The nanobody in this series covers a patch of the phosphocarrier protein HPr from Eubacteriales made of one face of a helix near the C-terminus and the edge of the N-terminal strand. Small and hydrophobic side chains fill the middle of the patch, and glutamates lie around it.

Target sequence: METYKHLIISRDGLHARIAVYLAKICRDAESTVEVRNKERRANGKEVFSVMNLYANQGDELEFLVDGSDEEEILGQIAVFCGEYL

Starting nanobody: QVQLQESGGGLVQAGGSLRLSCAASGYSISFNVMAWYRQAPGKEREFVAAIFRSGTDTYADSVKGRFTISRDNAKNTVYLQMNSLKPEDTAVYYCAAFKRRGGVGEFYWGQGTQVTVSS

Predicted structure:
Amino acid sequence: METYKHLIISRDGLHARIAVYLAKICRDAESTVEVRNKERRANGKEVFSVMNLYANQGDELEFLVDGSDEEEILGQIAVFCGEYL
Amino acid sequence: QVQLQESGGGLVQAGGSLRLSCAASGYSISFNVMAWYRQAPGKEREFVAAIFRSGTDTYADSVKGRFTISRDNAKNTVYLQMNSLKPEDTAVYYCAAFKRRGGVGEFYWGQGTQVTVSS
């Protein structure tokens, strides 16, 4: 299992379009992806689950990736976060 | 402690080329991902290109066919070859690297190098 913490600097936070992009990355993975914001947890492969994190600027997301491709997927998530969050 | 240093920026005419370099120093140097981002004045930072340890590369749509990312693991260096430059490519270019340490991923940023493309 691999983890990554990301501080959100984007003013718009994790809104619907960005949640769709994240879910697409996660759906293409063999690994499971859990995303946490404070006490909230989401299945990274599910758009509405990710949106229910209510993640905004200044929040810290934690990604937990577990599976055969976990290293590659965590790298893709990190690149995504650097661009959109 | 990891440090990333960009170089190769400058002033270039539209249609010209530049090659950016980013050297990593500090620790073990096999990063999972190395990437370039850019930020123009008054705009949000945007992704440019990334290269993974697997050798896979990916690009923003706005630079596909013009920019090429590559890495030299022996020199701990990532490169961005920028061809057919346009005024819209004017920005500060940031090198970034992602490395796993003890099952925890960390993202490191360089200080940036200015690229200015005149018309």

Residues are numbered sequentially along each chain, not by an antibody scheme. All structures and outcomes are computed rather than measured, with each change in binding reflecting how a structure prediction model rates that variant's interface. Every round makes one substitution in the baseline, the best design so far, and is compared with it.

Round 1. What happens when the binder takes F52→S in CDR2?

Result: The variant ranks lower. F52 lies against E72, G75 and Q76 of the target helix, and with serine the model cannot place the binder with confidence. A glycine leaves a shallow spot on a helix that a flat ring can cover, and serine is probably too small to do so.

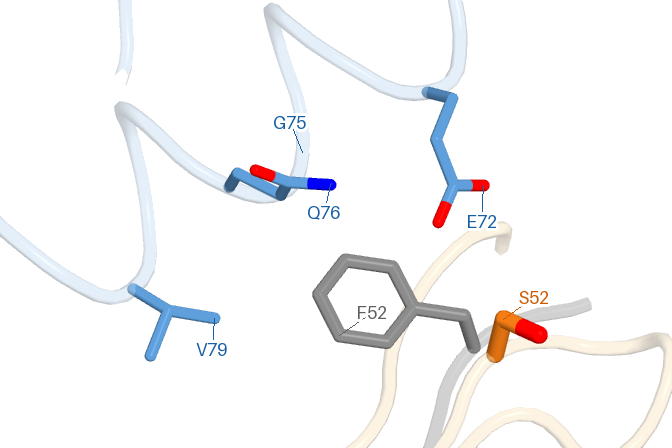
F52→S laid onto the baseline's pose, with the old side chain in gray, the new one in orange and target residues E72, G75, Q76 and V79 in blue. Here and below, any dashes link polar atoms that lie close in one sampled model; the text counts only contacts that most of the models share.

Round 2. How does G103→E in CDR3 fare?

Result: It is disfavored by the calculation. The backbone of G103 hydrogen-bonds to target T3, including a main-chain pairing, while the glutamate variant has no reliable pose. The loop may need glycine's flexibility to meet the strand.

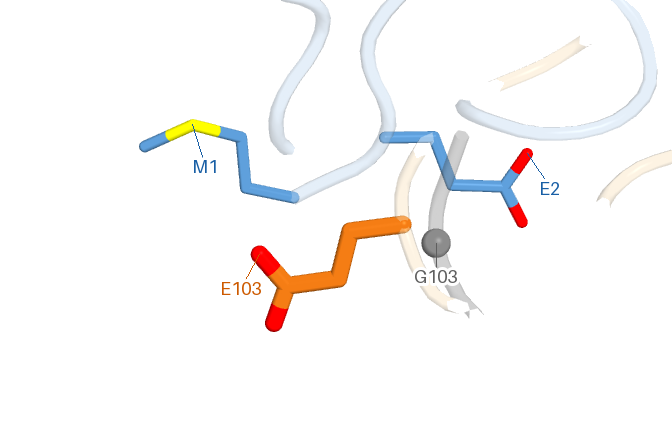
G103→E beside target residues M1 and E2.

Round 3. What does F98→Y, which adds a hydroxyl in CDR3, do?

Result: This design comes out behind in the prediction. F98 nestles among target Y4, L74, G75 and A78, between strand and helix. The tyrosine variant's placement is uncertain, but a polar hydroxyl is plausibly costly to bury in such a nonpolar spot.

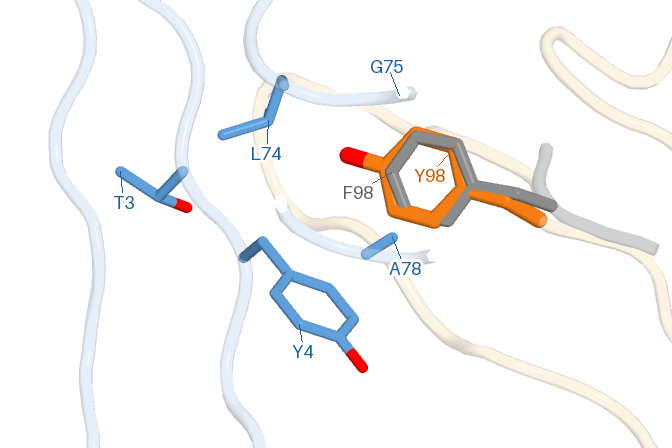
F98→Y among target residues T3, Y4, L74, G75 and A78.

Round 4. Where does G105→L in CDR3 rank?

Result: It ranks below the baseline. G105 also pairs its backbone with that of target T3, and leucine leaves the model unsure how the proteins meet. A side chain here may keep the two main chains apart.

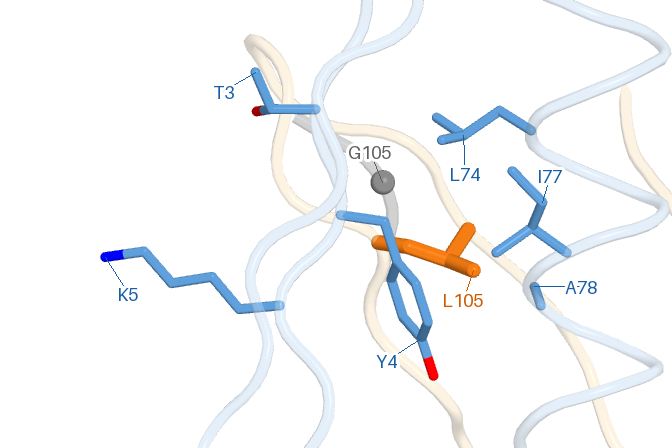
G105→L on the baseline's pose, near target residues T3, Y4, K5, L74, I77 and A78.

Round 5. How does G105→V compare with the baseline?

Result: The calculation disfavors it. No dependable pose emerges to preserve glycine's hydrogen bond with target T3. Valine is smaller than leucine and still loses, which suggests that the position has little room or needs a backbone shape that suits glycine.

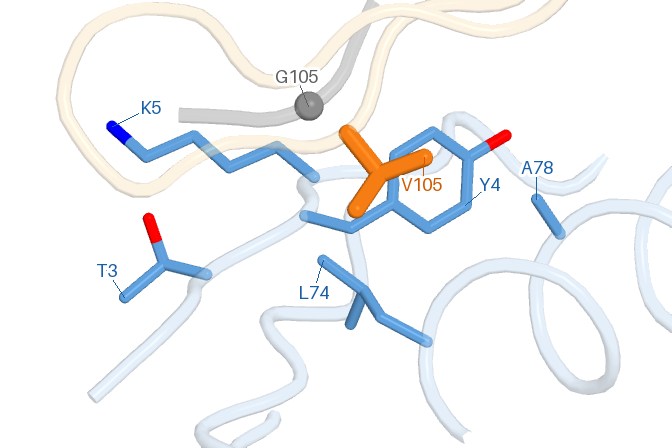
G105→V on the baseline's pose, near target residues T3, Y4, K5, L74 and A78.

Round 6. What follows from F52→D in CDR2?

Result: The variant is less likely to bind, by the model. The ring that covers target E72, G75 and Q76 is gone, and no clear binding arrangement remains. Repulsion from E72 could contribute, but neutral serine also loses, so missing packing is the simpler inference.

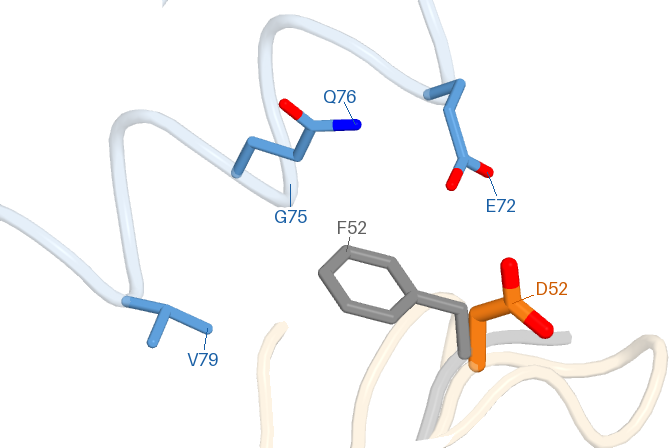
F52→D on the baseline's pose, facing target residues E72, G75, Q76 and V79.

Round 7. What is the effect of T58→H in CDR2?

Result: The design ranks far higher and becomes the baseline. T58 makes no consistent contact with the target, whereas H58 rests against target E83 and hydrogen-bonds to it. Histidine reaches farther than threonine and can donate a hydrogen bond to a carboxylate, which probably secures this end of the helix.

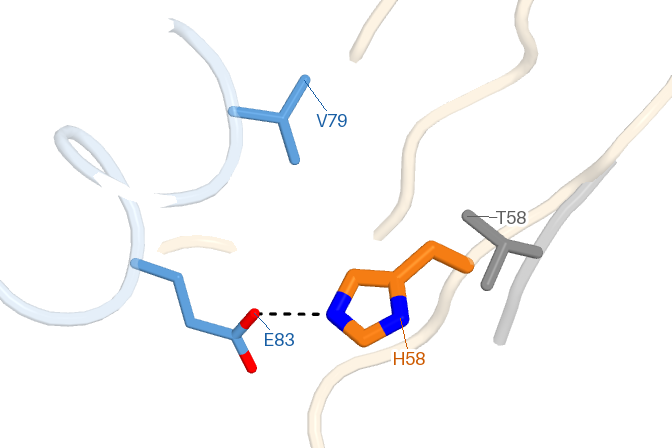
T58→H with target residues V79 and E83.

Round 8. With H58 in place, how does F98→G in CDR3 fare?

Result: It comes out far behind in the prediction. Glycine removes the whole side chain that touches target Y4, L74, G75 and A78, and the model no longer settles on a pose. The loss likely leaves a hollow in the hydrophobic center of the interface.

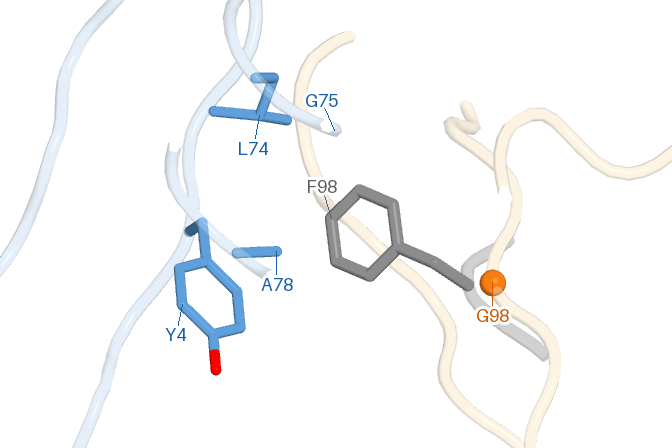
F98→G on the baseline's pose, with target residues Y4, L74, G75 and A78.

Round 9. What does V104→N, between the binder's G103 and G105, do?

Result: It is strongly disfavored by the calculation. V104 only grazes target T3, while N104 hydrogen-bonds to it; elsewhere, binder H58 loses its packing against target E83. These changes do not readily explain so large a drop, but they show that a new hydrogen bond need not improve a design.

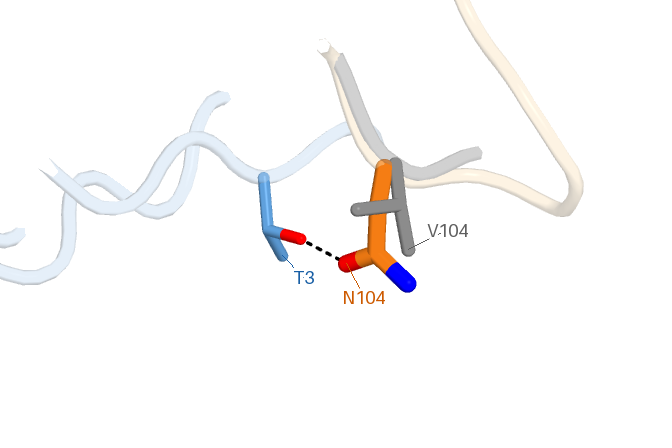
V104→N next to target residue T3.

Round 10. Where does H58→I in CDR2 rank?

Result: It ranks far lower. Isoleucine cannot replace histidine's hydrogen bond to target E83, and the binder's position becomes uncertain. With both threonine and isoleucine trailing histidine, the site appears to want reach and a polar group together.

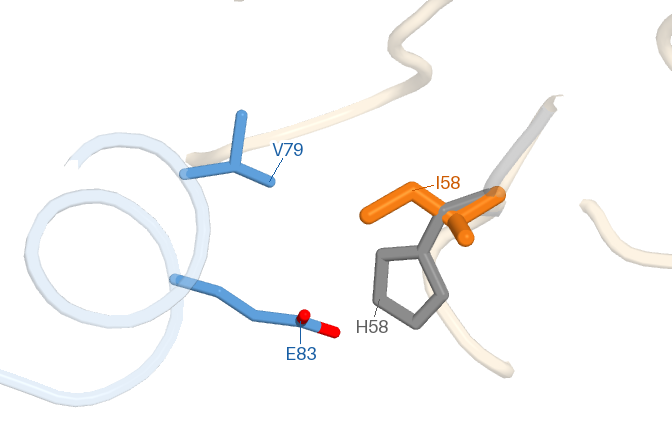
H58→I on the baseline's pose, with target residues V79 and E83.

Round 11. What happens with K99→L in CDR3?

Result: The calculation favors it, and L99 joins H58 in the baseline. Neither lysine nor leucine keeps in contact with the target, so contacts do not explain the gain. An effect on the shape of the loop is possible, though only a guess.

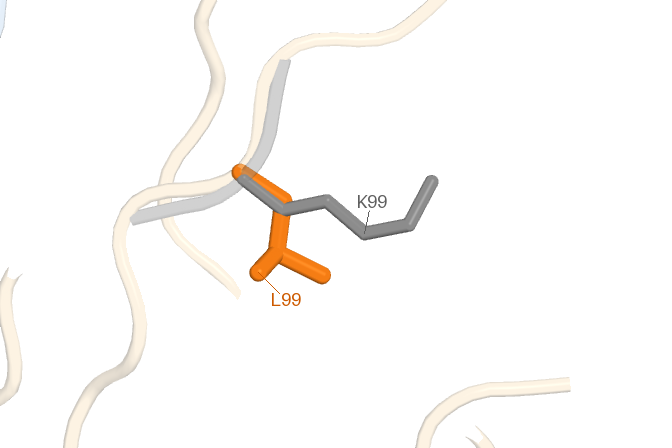
K99→L, with no target residue close enough to be drawn.

Round 12. How does F52→S fare on a baseline carrying H58 and L99?

Result: The variant is far less likely to bind, by the model. In this baseline F52 covers target G75, Q76 and V79, and serine again yields no trustworthy pose. The gains elsewhere apparently cannot stand in for the ring.

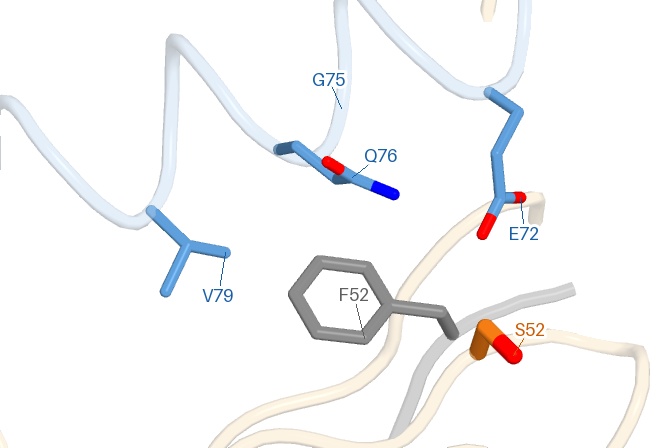
F52→S on the baseline's pose, opposite target residues E72, G75, Q76 and V79.

Round 13. What about F52→T at the same position?

Result: This too ranks far lower. Phenylalanine's packing against target G75, Q76 and V79 gives way to a poorly defined complex. Threonine has a methyl group more than serine, but presumably still offers too little nonpolar surface to span the helix face.

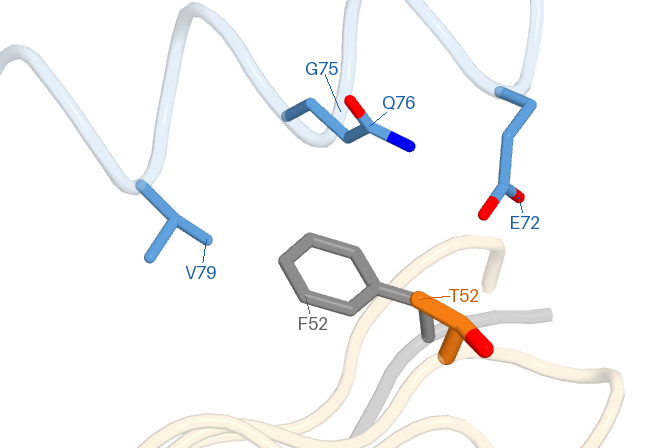
F52→T on the baseline's pose, opposite target residues E72, G75, Q76 and V79.

Round 14. What does F52→W, a larger aromatic, do?

Result: It falls far behind in the prediction. W52 still touches target Q76 and V79 but not G75. Binder V33 also loses contact with G75, and binder S54 loses a hydrogen bond to target E72. The bigger ring may prop the binder away from the helix, so the position seems to need phenylalanine's particular size.

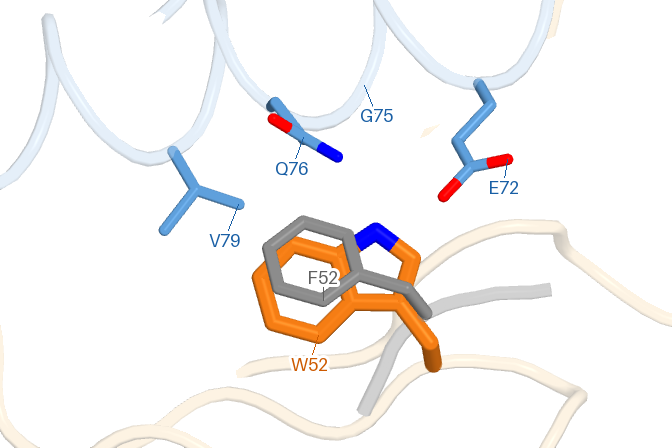
F52→W against target residues E72, G75, Q76 and V79.

Round 15. How does G103→L in CDR3 compare with the baseline?

Result: The calculation heavily disfavors it. G103 bonds to the backbone of target T3, and the leucine variant cannot be placed reliably. Since a charged and a hydrophobic replacement both lose, the likely trouble is giving up glycine's compactness or backbone freedom.

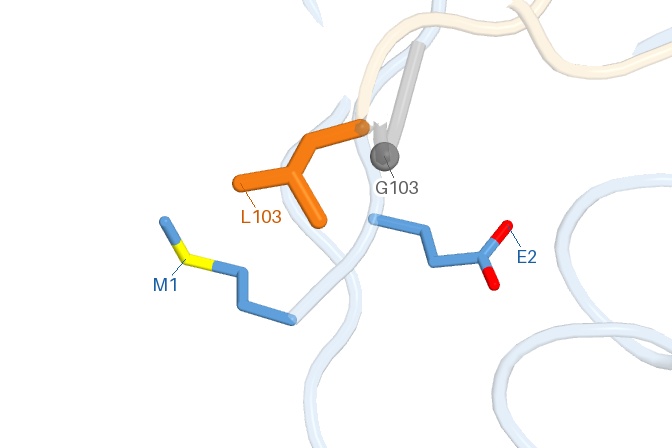
G103→L beside target residues M1 and E2.

Round 16. What is the effect of F107→W in CDR3?

Result: The design comes out ahead in the prediction, and W107 is carried forward. Tryptophan keeps phenylalanine's packing against target Y4 and A78, extends it to V79 and adds a hydrogen bond to Y4. The broader ring and its NH seem to outweigh the loss of binder F52's contact with target G75 and binder S54's hydrogen bond to target E72.

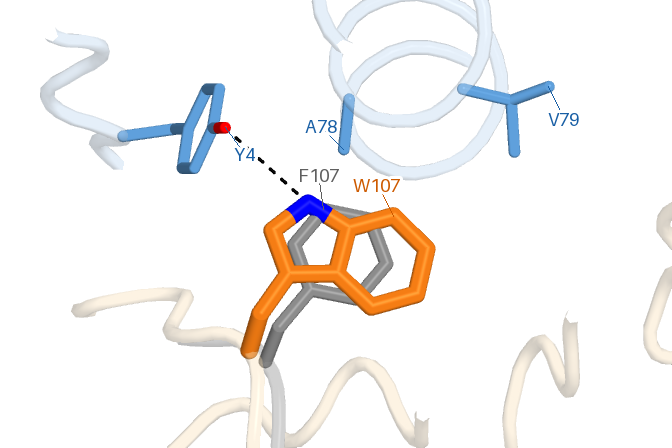
F107→W with target residues Y4, A78 and V79.

Round 17. Where does F98→Y rank on a baseline carrying H58, L99 and W107?

Result: It ranks lower, as it does in round 3. Y98 stays against target Y4, G75 and A78 but loses L74, and binder R100 loses its contact with L74 as well. The hydroxyl may shift the ring away from that nonpolar side chain.

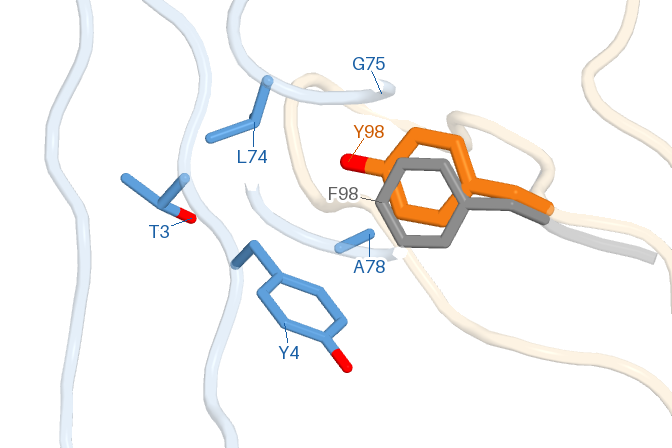
F98→Y among target residues T3, Y4, L74, G75 and A78.

Round 18. What happens with D57→T in CDR2?

Result: The two designs come out about level in the prediction, and the baseline keeps D57. Neither side chain has a lasting contact with the target. That may be why this change matters so little, even right beside binder H58.

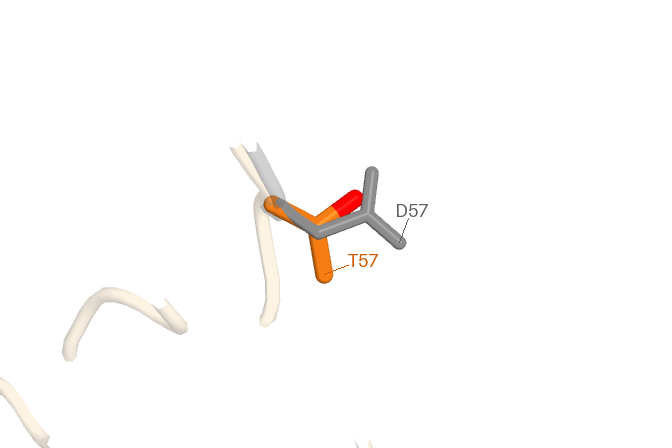
D57→T, with no target residue near enough to be shown.

Round 19. How does W107→V in CDR3 fare?

Result: By the model, this variant is much less likely to bind. W107 hydrogen-bonds to target Y4 and lies across Y4, A78 and V79, whereas valine gives no convincing pose. It has no side-chain donor and is probably too short to bridge strand and helix.

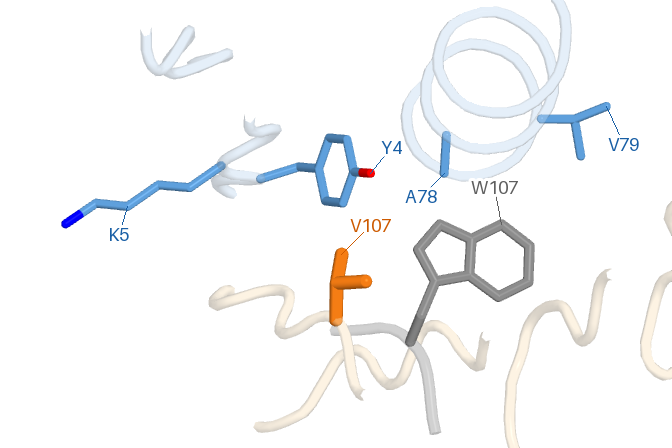
W107→V with target residues Y4, K5, A78 and V79.

The best design overall is the one from round 16, which carries T58→H, K99→L and F107→W. It ranks far higher than the start, and its interface is predicted with confidence.

Final nanobody: QVQLQESGGGLVQAGGSLRLSCAASGYSISFNVMAWYRQAPGKEREFVAAIFRSGTDHYADSVKGRFTISRDNAKNTVYLQMNSLKPEDTAVYYCAAFLRRGGVGEWYWGQGTQVTVSS

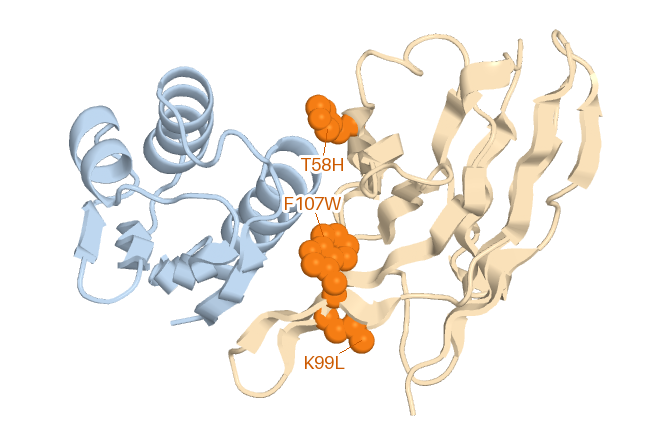
The whole final complex, with the target in pale blue, the binder in pale orange and the side chains that differ from the start as orange spheres.

Against this target, the predictions favor well-fitted aromatic rings over the middle of the patch. Binder position 98 prefers phenylalanine among target Y4, L74, G75 and A78, and position 52 prefers phenylalanine against target Q76 and V79. Position 107 does best with tryptophan, which reaches the helix while hydrogen-bonding to target Y4. Binder V33, Y37, F47 and A50 complete the modelled packing along the helix, though no round tests them.

At the edges, the predictions favor histidine at binder position 58 to meet target E83, and glycines at 103 and 105, where the loop pairs with the backbone of target T3. Binder R53 forms a modelled salt bridge with target E71, and binder R100 with target E2 and E71, but these arginines are also untested. Leucine is favored over lysine at binder position 99 without any steady contact.

The changes to avoid, by the calculation, are shrinking the rings at binder positions 52, 98 or 107, enlarging 52 to tryptophan, adding a hydroxyl at 98, giving 103 or 105 a side chain, and placing asparagine at 104 or isoleucine at 58.